# Mutating a minibinder against a Streptomyces 2'-5' RNA ligase family protein

The target is a 2'-5' RNA ligase family protein from Streptomyces.

Target sequence: MTEQLSARQDGPAEEDGWGDRAGDTALTIPLPALDPLVTTGIRAHATVLYPFLPLVRVRPGSADPDGADTTLRALFASHAPFTLRFAAFREEPGVLFLAPEPPGPLAALTDAVRARWPEAVPYRGIFGPEGLDPHVTVAHGEEFGAVRARLAPALPVACHVTGVRLIVHDGHTWRDRLTYRLGGPARLR

Starting design: RPISQMSRRERIRRELFKEYQKLKVLQAEVAALLARARSAGDEEKAEKTDAVLQEVRGLISFIELT

Computed backbone of the complex, before any changes:
């Protein structure tokens, strides 16, 4: 156990343990219009990439003048804001979720970040190198009929996405750190 | 699809979500044990208990972003 805590040389994807997470980060999209549909006890979101780089490599004003913060700001600024529509529940064993329509704009953000930092492997590779498709988790369980019936009248929901949130693990839970604004030039007249 | 025909991804995802609520309960129990060890000044017990708590928190945090 103790040996594992000191051996972080090969990155998160090659570690066996789930130990101290302080300073771990993720890139997410908060989707507050979907909060009433989420039954897991956490706020509605779509994950862009988790795990991302350690906080020391990302935070603004780090000692690295070409650090990830500057690169992320430019990267996300080059992508236009977009609207996602959530119209139908989807199921896989154990999980009820919503798939965004269209999925491409969210997938493009993930692809752009992964292209720049290929060392940030989605979900430590547990779901394969591509991770999971864009989605919003709604519920866990074995039977979703009652939950789907109760929540179905709230659909469809449209969400306008204007930013990507960096969240940071404080050793206890995830905390919001900052938001990178989408801005791209695509909406010029 | 029948459970016997689930892909590896589907099995892993199902197992992670199935454990989530159990892990939340365990987190609360281990946190209480840690607080008691710290109050007693038992540094060795506190260190070992804290390591367990960090493992449980790590798994919870992973599932929350899945």
């Amino acid at each position: 156990m103790t040996e594992q805590l000191s051996a972080r040389q090969d990155g998160p994807a090659e570690e066996d343990g789930w130990g101290d997470r302080a300073g771990d980060t993720a890139l997410t999209i908060p989707l507050p219009a979907l909060d009433p549909l989420v039954t897991t006890g956490i706020r509605a979101h779509a994950t862009v990439l988790y795990p991302f780089l350690p906080l020391v490599r990302v935070r603004p004003g780090s000692a690295d003048p070409d650090g990830a913060d500057t690169t992320l700001r430019a990267l996300f600024a080059s992508h236009a804001p977009f609207t996602l529509r959530f119209a139908a529940f989807r199921e896989e064993p154990g999980v009820l979720f919503l798939a965004p329509e269209p999925p491409g704009p969210l997938a493009a953000l993930t692809d752009a970040v992964r292209a720049r930092w290929p060392e940030a492997v989605p979900y430590r590779g547990i779901f394969g190198p591509e991770g999971l498709d864009p989605h919003v988790t709604v519920a866990h369980g074995e039977e979703f009929g009652a939950v789907r019936a109760r929540l179905a009248p709230a659909l469809p929901v449209a969400c306008h996405v204007t930013g990507v949130r960096l969240i940071v693990h404080d050793g206890h839970t995830w905390r919001d750190r900052l938001t990178y604004r989408l801005g791209g030039p695509a909406r010029l007249r | 699809r029948p459970i016997s025909q689930m892909s590896r991804r589907e099995r892993i995802r199902r197992e992670l979500f199935k454990e989530y609520q159990k892990l939340k309960v365990l987190q609360a129990e281990v946190a209480a044990l840690l607080a008691r060890a710290r109050s007693a000044g038992d540094e060795e017990k506190a260190e070992k208990t804290d390591a367990v708590l960090q493992e449980v928190r790590g798994l919870i945090s992973f599932i929350e972003l899945t």

The 66-residue binder sits on the target with two helices. The first lies against target Glu92, Pro93, Ile126, Phe127 and His140. The second passes target His172 and ends with binder Phe62 and Leu65 among largely aromatic side chains.

All structures and outcomes here come from computation, and no affinity is measured. Each mutant is made from the best design so far and compared with it, and its mutations carry forward only where stated.

## Arg13Lys

What does lysine do at this first-helix position?

Arg13Lys is predicted to bind worse. Lysine keeps the salt bridge to target Glu92 and touches Phe127, but loses arginine's hydrogen bond to target His135 and contact with Val95. Charge alone probably cannot replace arginine's broad, branched tip.

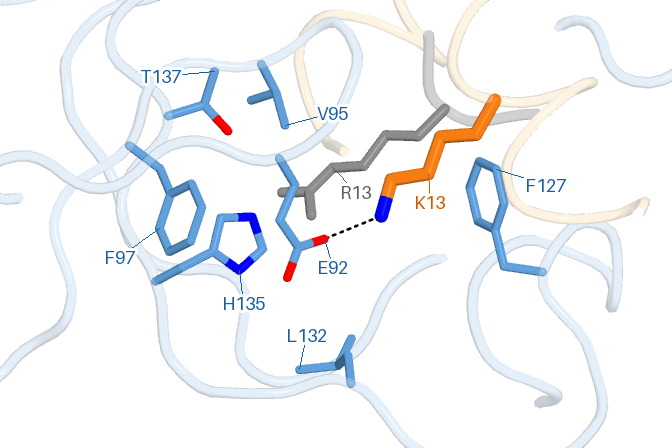
Arg13Lys, with the old side chain gray, the new one orange, and target residues including Glu92, Val95 and His135 blue. Here and below, any dashes link polar atoms that lie close in one sampled model; some don't hold up in repeat predictions, and the text doesn't count them.

## Arg57Asp

How does reversing a charge on the second helix fare?

Arg57Asp improves predicted binding and carries forward. Both side chains hydrogen-bond to target His172, but binder Leu53 now reaches that histidine too, which may contribute to the gain.

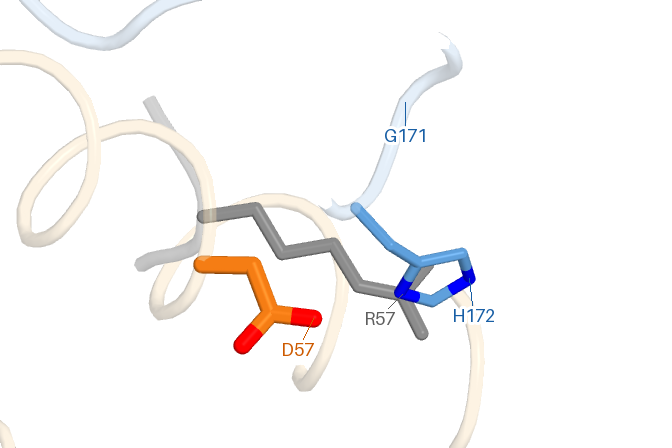
Arg57Asp beside target Gly171 and His172.

## Leu16Asp and Glu19Arg

What follows from changing two charges on the first helix?

The predicted effect is negative. Binder Leu16 rests against target Trp18 and Phe127, whereas aspartate only grazes Phe127. Position 19 has no lasting contact either way, so lost hydrophobic packing is the likelier cause, though neither mutation is tested alone.

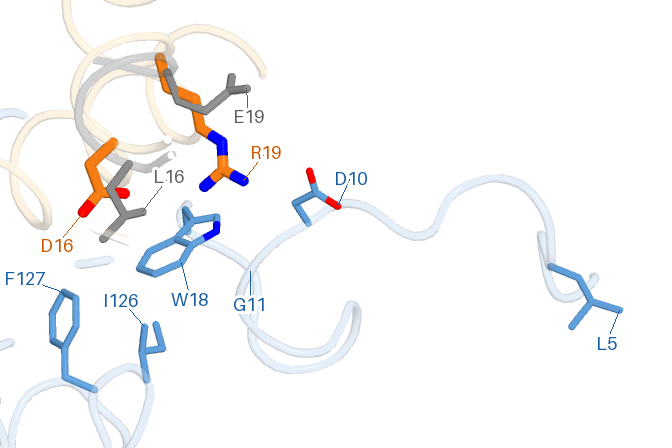
Leu16Asp and Glu19Arg with target Leu5, Trp18 and Phe127.

## Ile63Leu and Leu65Ile

Does exchanging isomers near the binder's C-terminus matter?

The pair is predicted to be roughly neutral. Position 63 trades contact with target Trp18 for a backbone hydrogen bond to His140. Position 65 keeps target Tyr50 and Trp174, leaving His45 and Ile167 for Ala26. The binder shifts, and gains may offset losses.

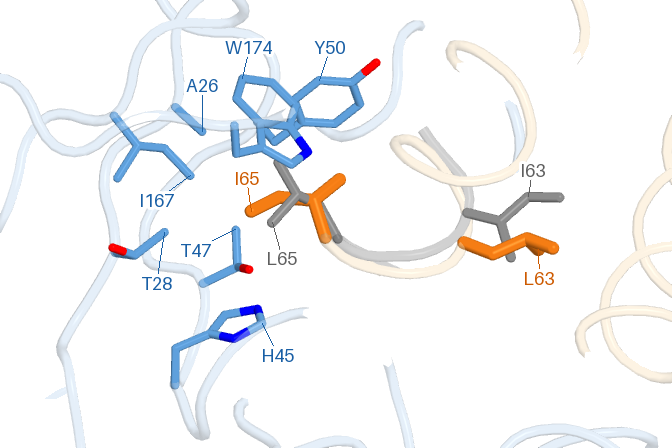
Leu65Ile and Ile63Leu with target Ala26, Tyr50 and Trp174.

## Asp57Phe and Phe62Gln

What if the second helix gains one ring and gives up another?

Predicted binding is reduced. Binder Phe57 touches target His169 and His172 but lacks aspartate's hydrogen bond. Binder Gln62 hydrogen-bonds to target Tyr50, losing the ring's contacts with Trp18, Tyr123 and Ile126. Vacating that hydrophobic patch is plausibly costly, but either mutation could contribute.

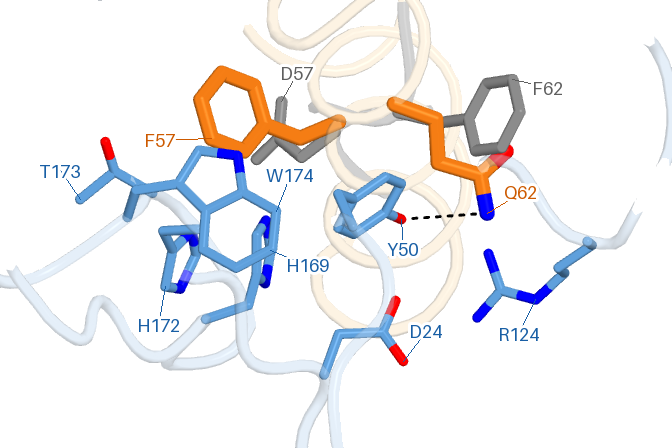
Phe62Gln and Asp57Phe with target Tyr50, His169 and His172.

## Arg14Ile and Ser61Val

How does a new hydrophobic side chain on each helix fare?

This mutant is predicted to bind far worse. Position 14 still touches target Pro93. Binder Val61 lies against target Tyr50 and Trp174, but serine's hydrogen bond to His169 and the backbone bond to Trp174 disappear. The missing hydroxyl is a reasonable suspect, though its effect is not isolated.

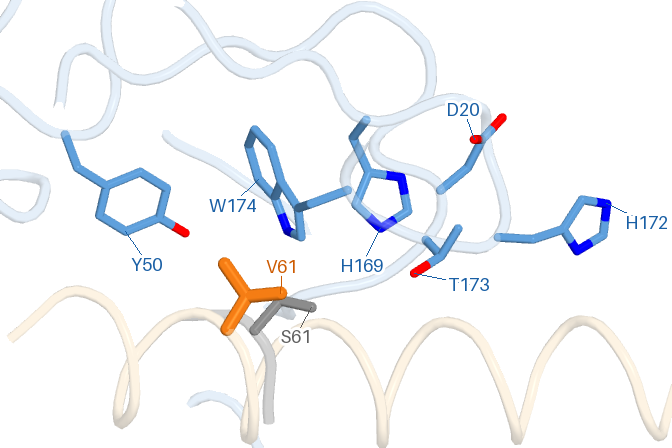
Ser61Val with target Tyr50, His169 and Trp174.

## Glu64Val and Leu65Gln

What if polar and nonpolar trade places at the second helix's end?

The pair is predicted to be strongly deleterious. Position 64 keeps its contact with target Ile42. Binder Gln65 hydrogen-bonds to target His45 but loses Ile167 and Trp174. An amide may suit this largely hydrophobic pocket poorly, and removing the neighbouring charge could also matter.

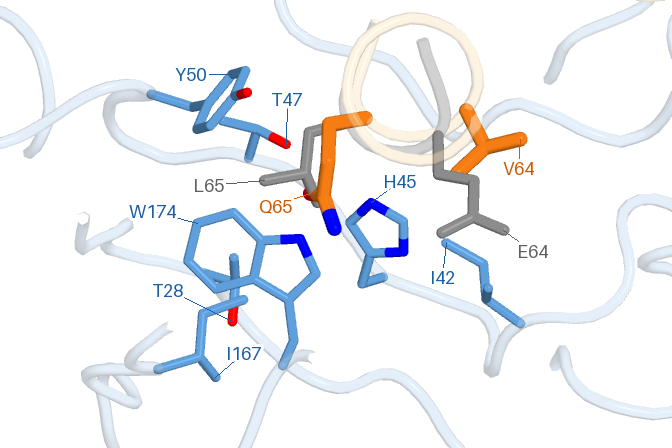
Leu65Gln and Glu64Val with target Ile42, His45, Ile167 and Trp174.

## Phe17Tyr

Does adding a hydroxyl to this first-helix ring change anything?

With Phe17Tyr, predicted binding is essentially unchanged. Both rings lie against target Gly94, Val95 and His140, and the hydroxyl finds no new partner.

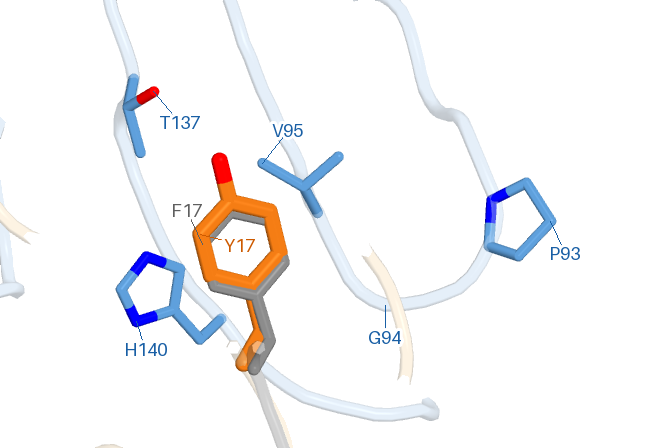
Phe17Tyr with target Gly94, Val95 and His140.

## Arg9Gln

What does an uncharged amide do early in the first helix?

Arg9Gln has a negative predicted effect. Its hydrogen bond moves from the backbone of target Phe127 to that of Ile126, while binder Ile12 and Leu16 lose touch with target Phe127. The longer arginine may help keep this patch seated.

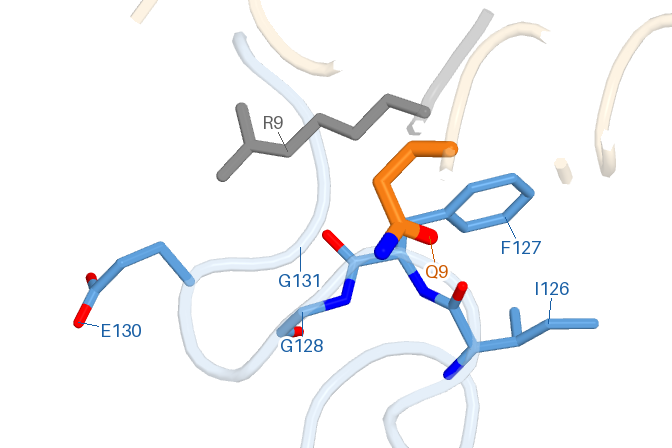
Arg9Gln with target Ile126, Phe127 and Gly128.

## Asp57Gln

How does glutamine compare with aspartate on the second helix?

Asp57Gln is predicted to bind worse. Glutamine still touches target His172 but makes no hydrogen bond to it, and binder Leu53 loses its contact there. A looser fit around the histidine may contribute.

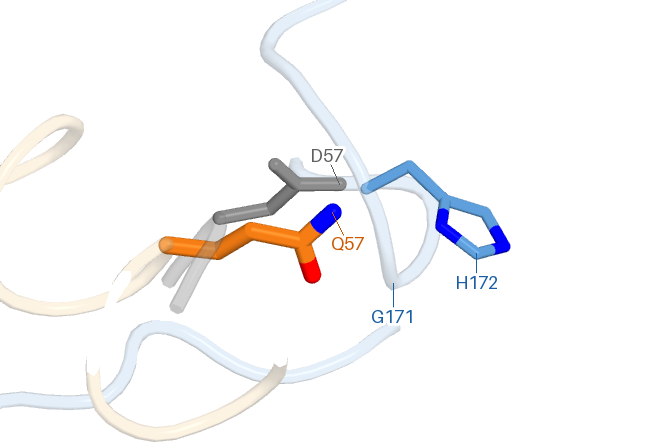
Asp57Gln beside target Gly171 and His172.

## Leu65Met

What happens with an unbranched side chain at the second helix's end?

Leu65Met is predicted to be beneficial and joins Arg57Asp in the best design so far. Methionine keeps target Tyr50 and Trp174 and reaches Ile42, although other contacts go, including backbone hydrogen bonds to target Thr47 and Tyr123. Its flexibility may let it fit the pocket more comfortably.

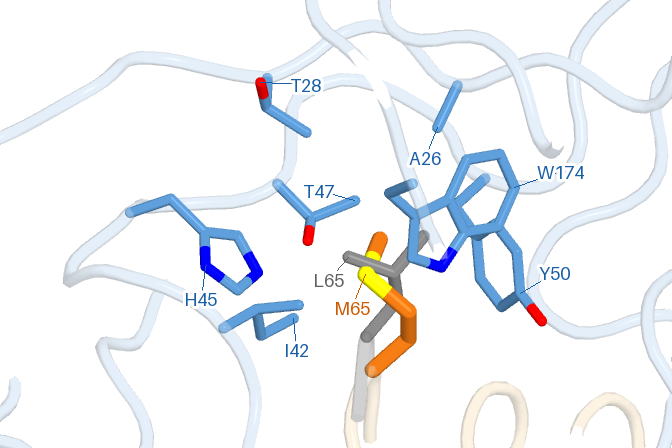
Leu65Met with target Ile42, Tyr50 and Trp174.

## Asp50Gly

What comes of removing this second-helix side chain?

Asp50Gly sharply reduces predicted binding. The hydrogen bond to target His172 vanishes, the binder shifts, and its Arg9 loses a salt bridge to target Glu92. Aspartate probably helps position the helix, which glycine may also destabilize.

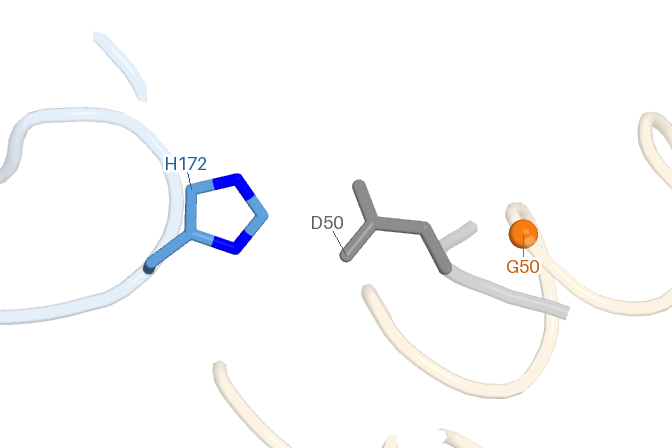
Asp50Gly with target His172.

## Glu10Asn and Met65Tyr

How do an amide on the first helix and a ring on the second fare together?

The predicted effect is strongly negative. Binder Asn10 escapes the like charge of target Glu92 but leaves Pro93 for Ile126. Binder Tyr65 adds contacts with target His45 and Ile167, yet the binder shifts and loses contacts near its N-terminus. The ring may be too bulky, though the two effects cannot be separated.

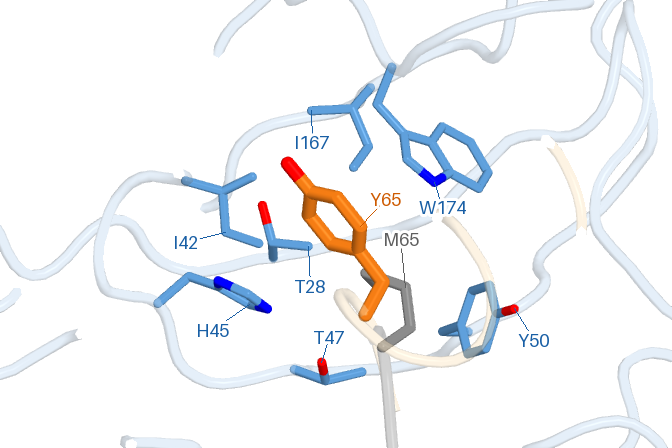
Met65Tyr with target His45, Tyr50, Ile167 and Trp174.

## Ile12Val

Does trimming one carbon from this first-helix side chain matter?

Ile12Val is predicted to be about neutral. Valine still reaches target Ile126 and Phe127, so the extra carbon appears dispensable.

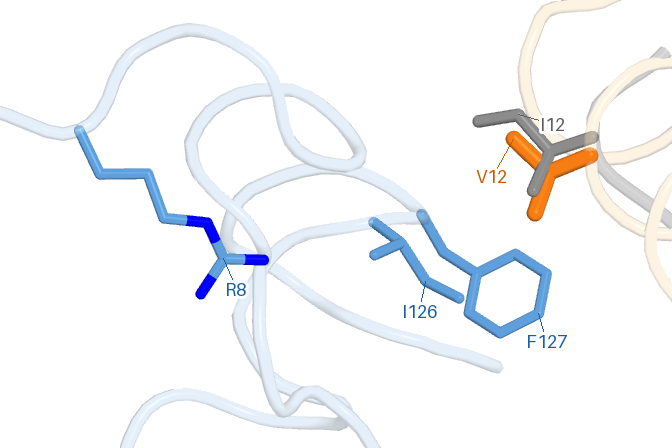
Ile12Val with target Arg8, Ile126 and Phe127.

## Asp57Leu

What if this second-helix acid becomes hydrophobic?

Asp57Leu leaves predicted binding about the same. Leucine rests on target His172 without a hydrogen bond, so that bond seems inessential. New contacts, from binder Leu16 to target Phe127 and binder Ser61 to target Trp174, may balance the losses along the second helix.

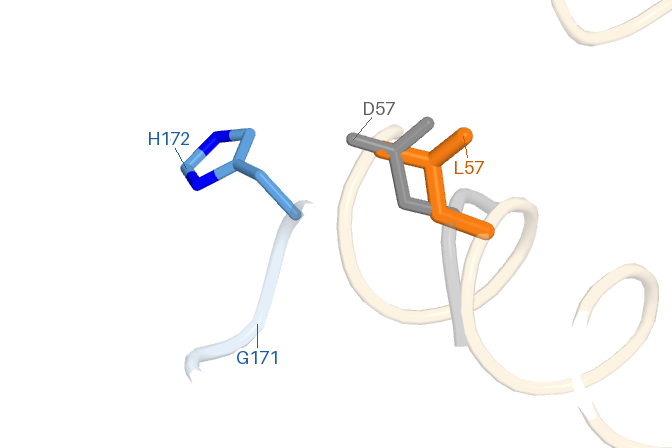
Asp57Leu beside target Gly171 and His172.

## Arg14Tyr and Arg36Glu

What follows from replacing two first-helix arginines?

This mutant is predicted to bind better, and both mutations carry forward. Binder Tyr14 keeps the contact with target Pro93, while position 36 has no lasting contact before or after. Elsewhere, binder Leu16 regains target Phe127, and binder Glu64 meets target Thr40 and Ile42. Aromatic rings often stack well on proline, but the change in overall charge could also be responsible.

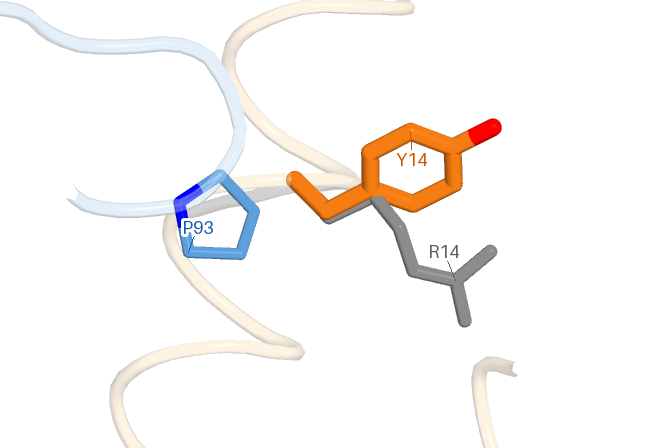
Arg14Tyr beside target Pro93.

## Ser61Arg

How does a long, charged side chain fare late in the second helix?

Ser61Arg is predicted to be deleterious. Serine hydrogen-bonds to target Asp20 and His169, whereas arginine lies against Ile42 instead. Binder Asp50 and Leu53 also lose target His172. As with the valine mutant, this suggests a site suited to a small polar residue.

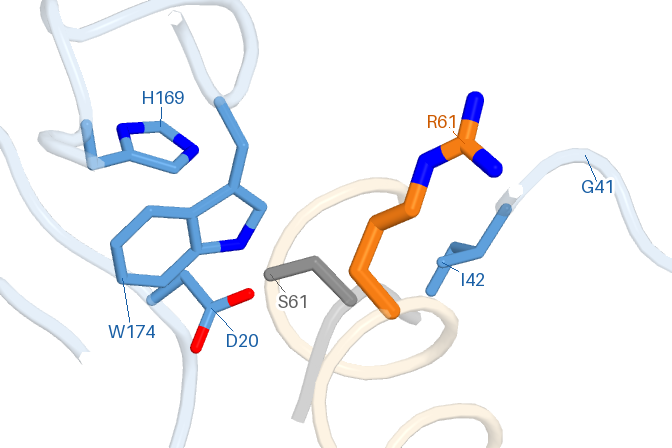
Ser61Arg with target Asp20, Ile42 and His169.

## The final design

The best design overall combines Arg14Tyr, Arg36Glu, Arg57Asp and Leu65Met. It is predicted to bind far better than the start, with a confidently modelled interface.

Final sequence: RPISQMSRRERIRYELFKEYQKLKVLQAEVAALLAEARSAGDEEKAEKTDAVLQEVDGLISFIEMT

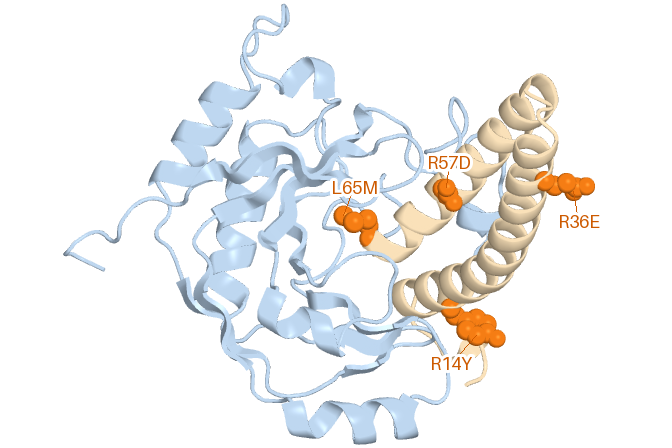
The final complex, with the target pale blue, the binder pale orange and side chains that differ from the start as orange spheres.

## What does this target want from a binder?

On the binder's first helix, the predictions favor arginines at 9 and 13, which pair with target Glu92, and hydrophobic residues at 12 and 16 against target Phe127. Either phenylalanine or tyrosine serves at 17, beside target His140. Tyrosine at 14, on target Pro93, is favored in combination with glutamate at 36.

On the second helix, they favor aspartate at 50 and aspartate or leucine at 57, both facing target His172, and serine at 61 for hydrogen bonds to target Asp20 and His169. Around target Tyr50, they favor methionine at 65 and, on evidence from a double mutant, phenylalanine at 62.

The predictions argue against shortening the arginines at 9 and 13, glycine at 50, arginine or glutamine at 57, and enlarging residue 61. Less certainly, because these mutations come in pairs, they also disfavor aspartate at 16, glutamine at 62 or 65, and tyrosine at 65.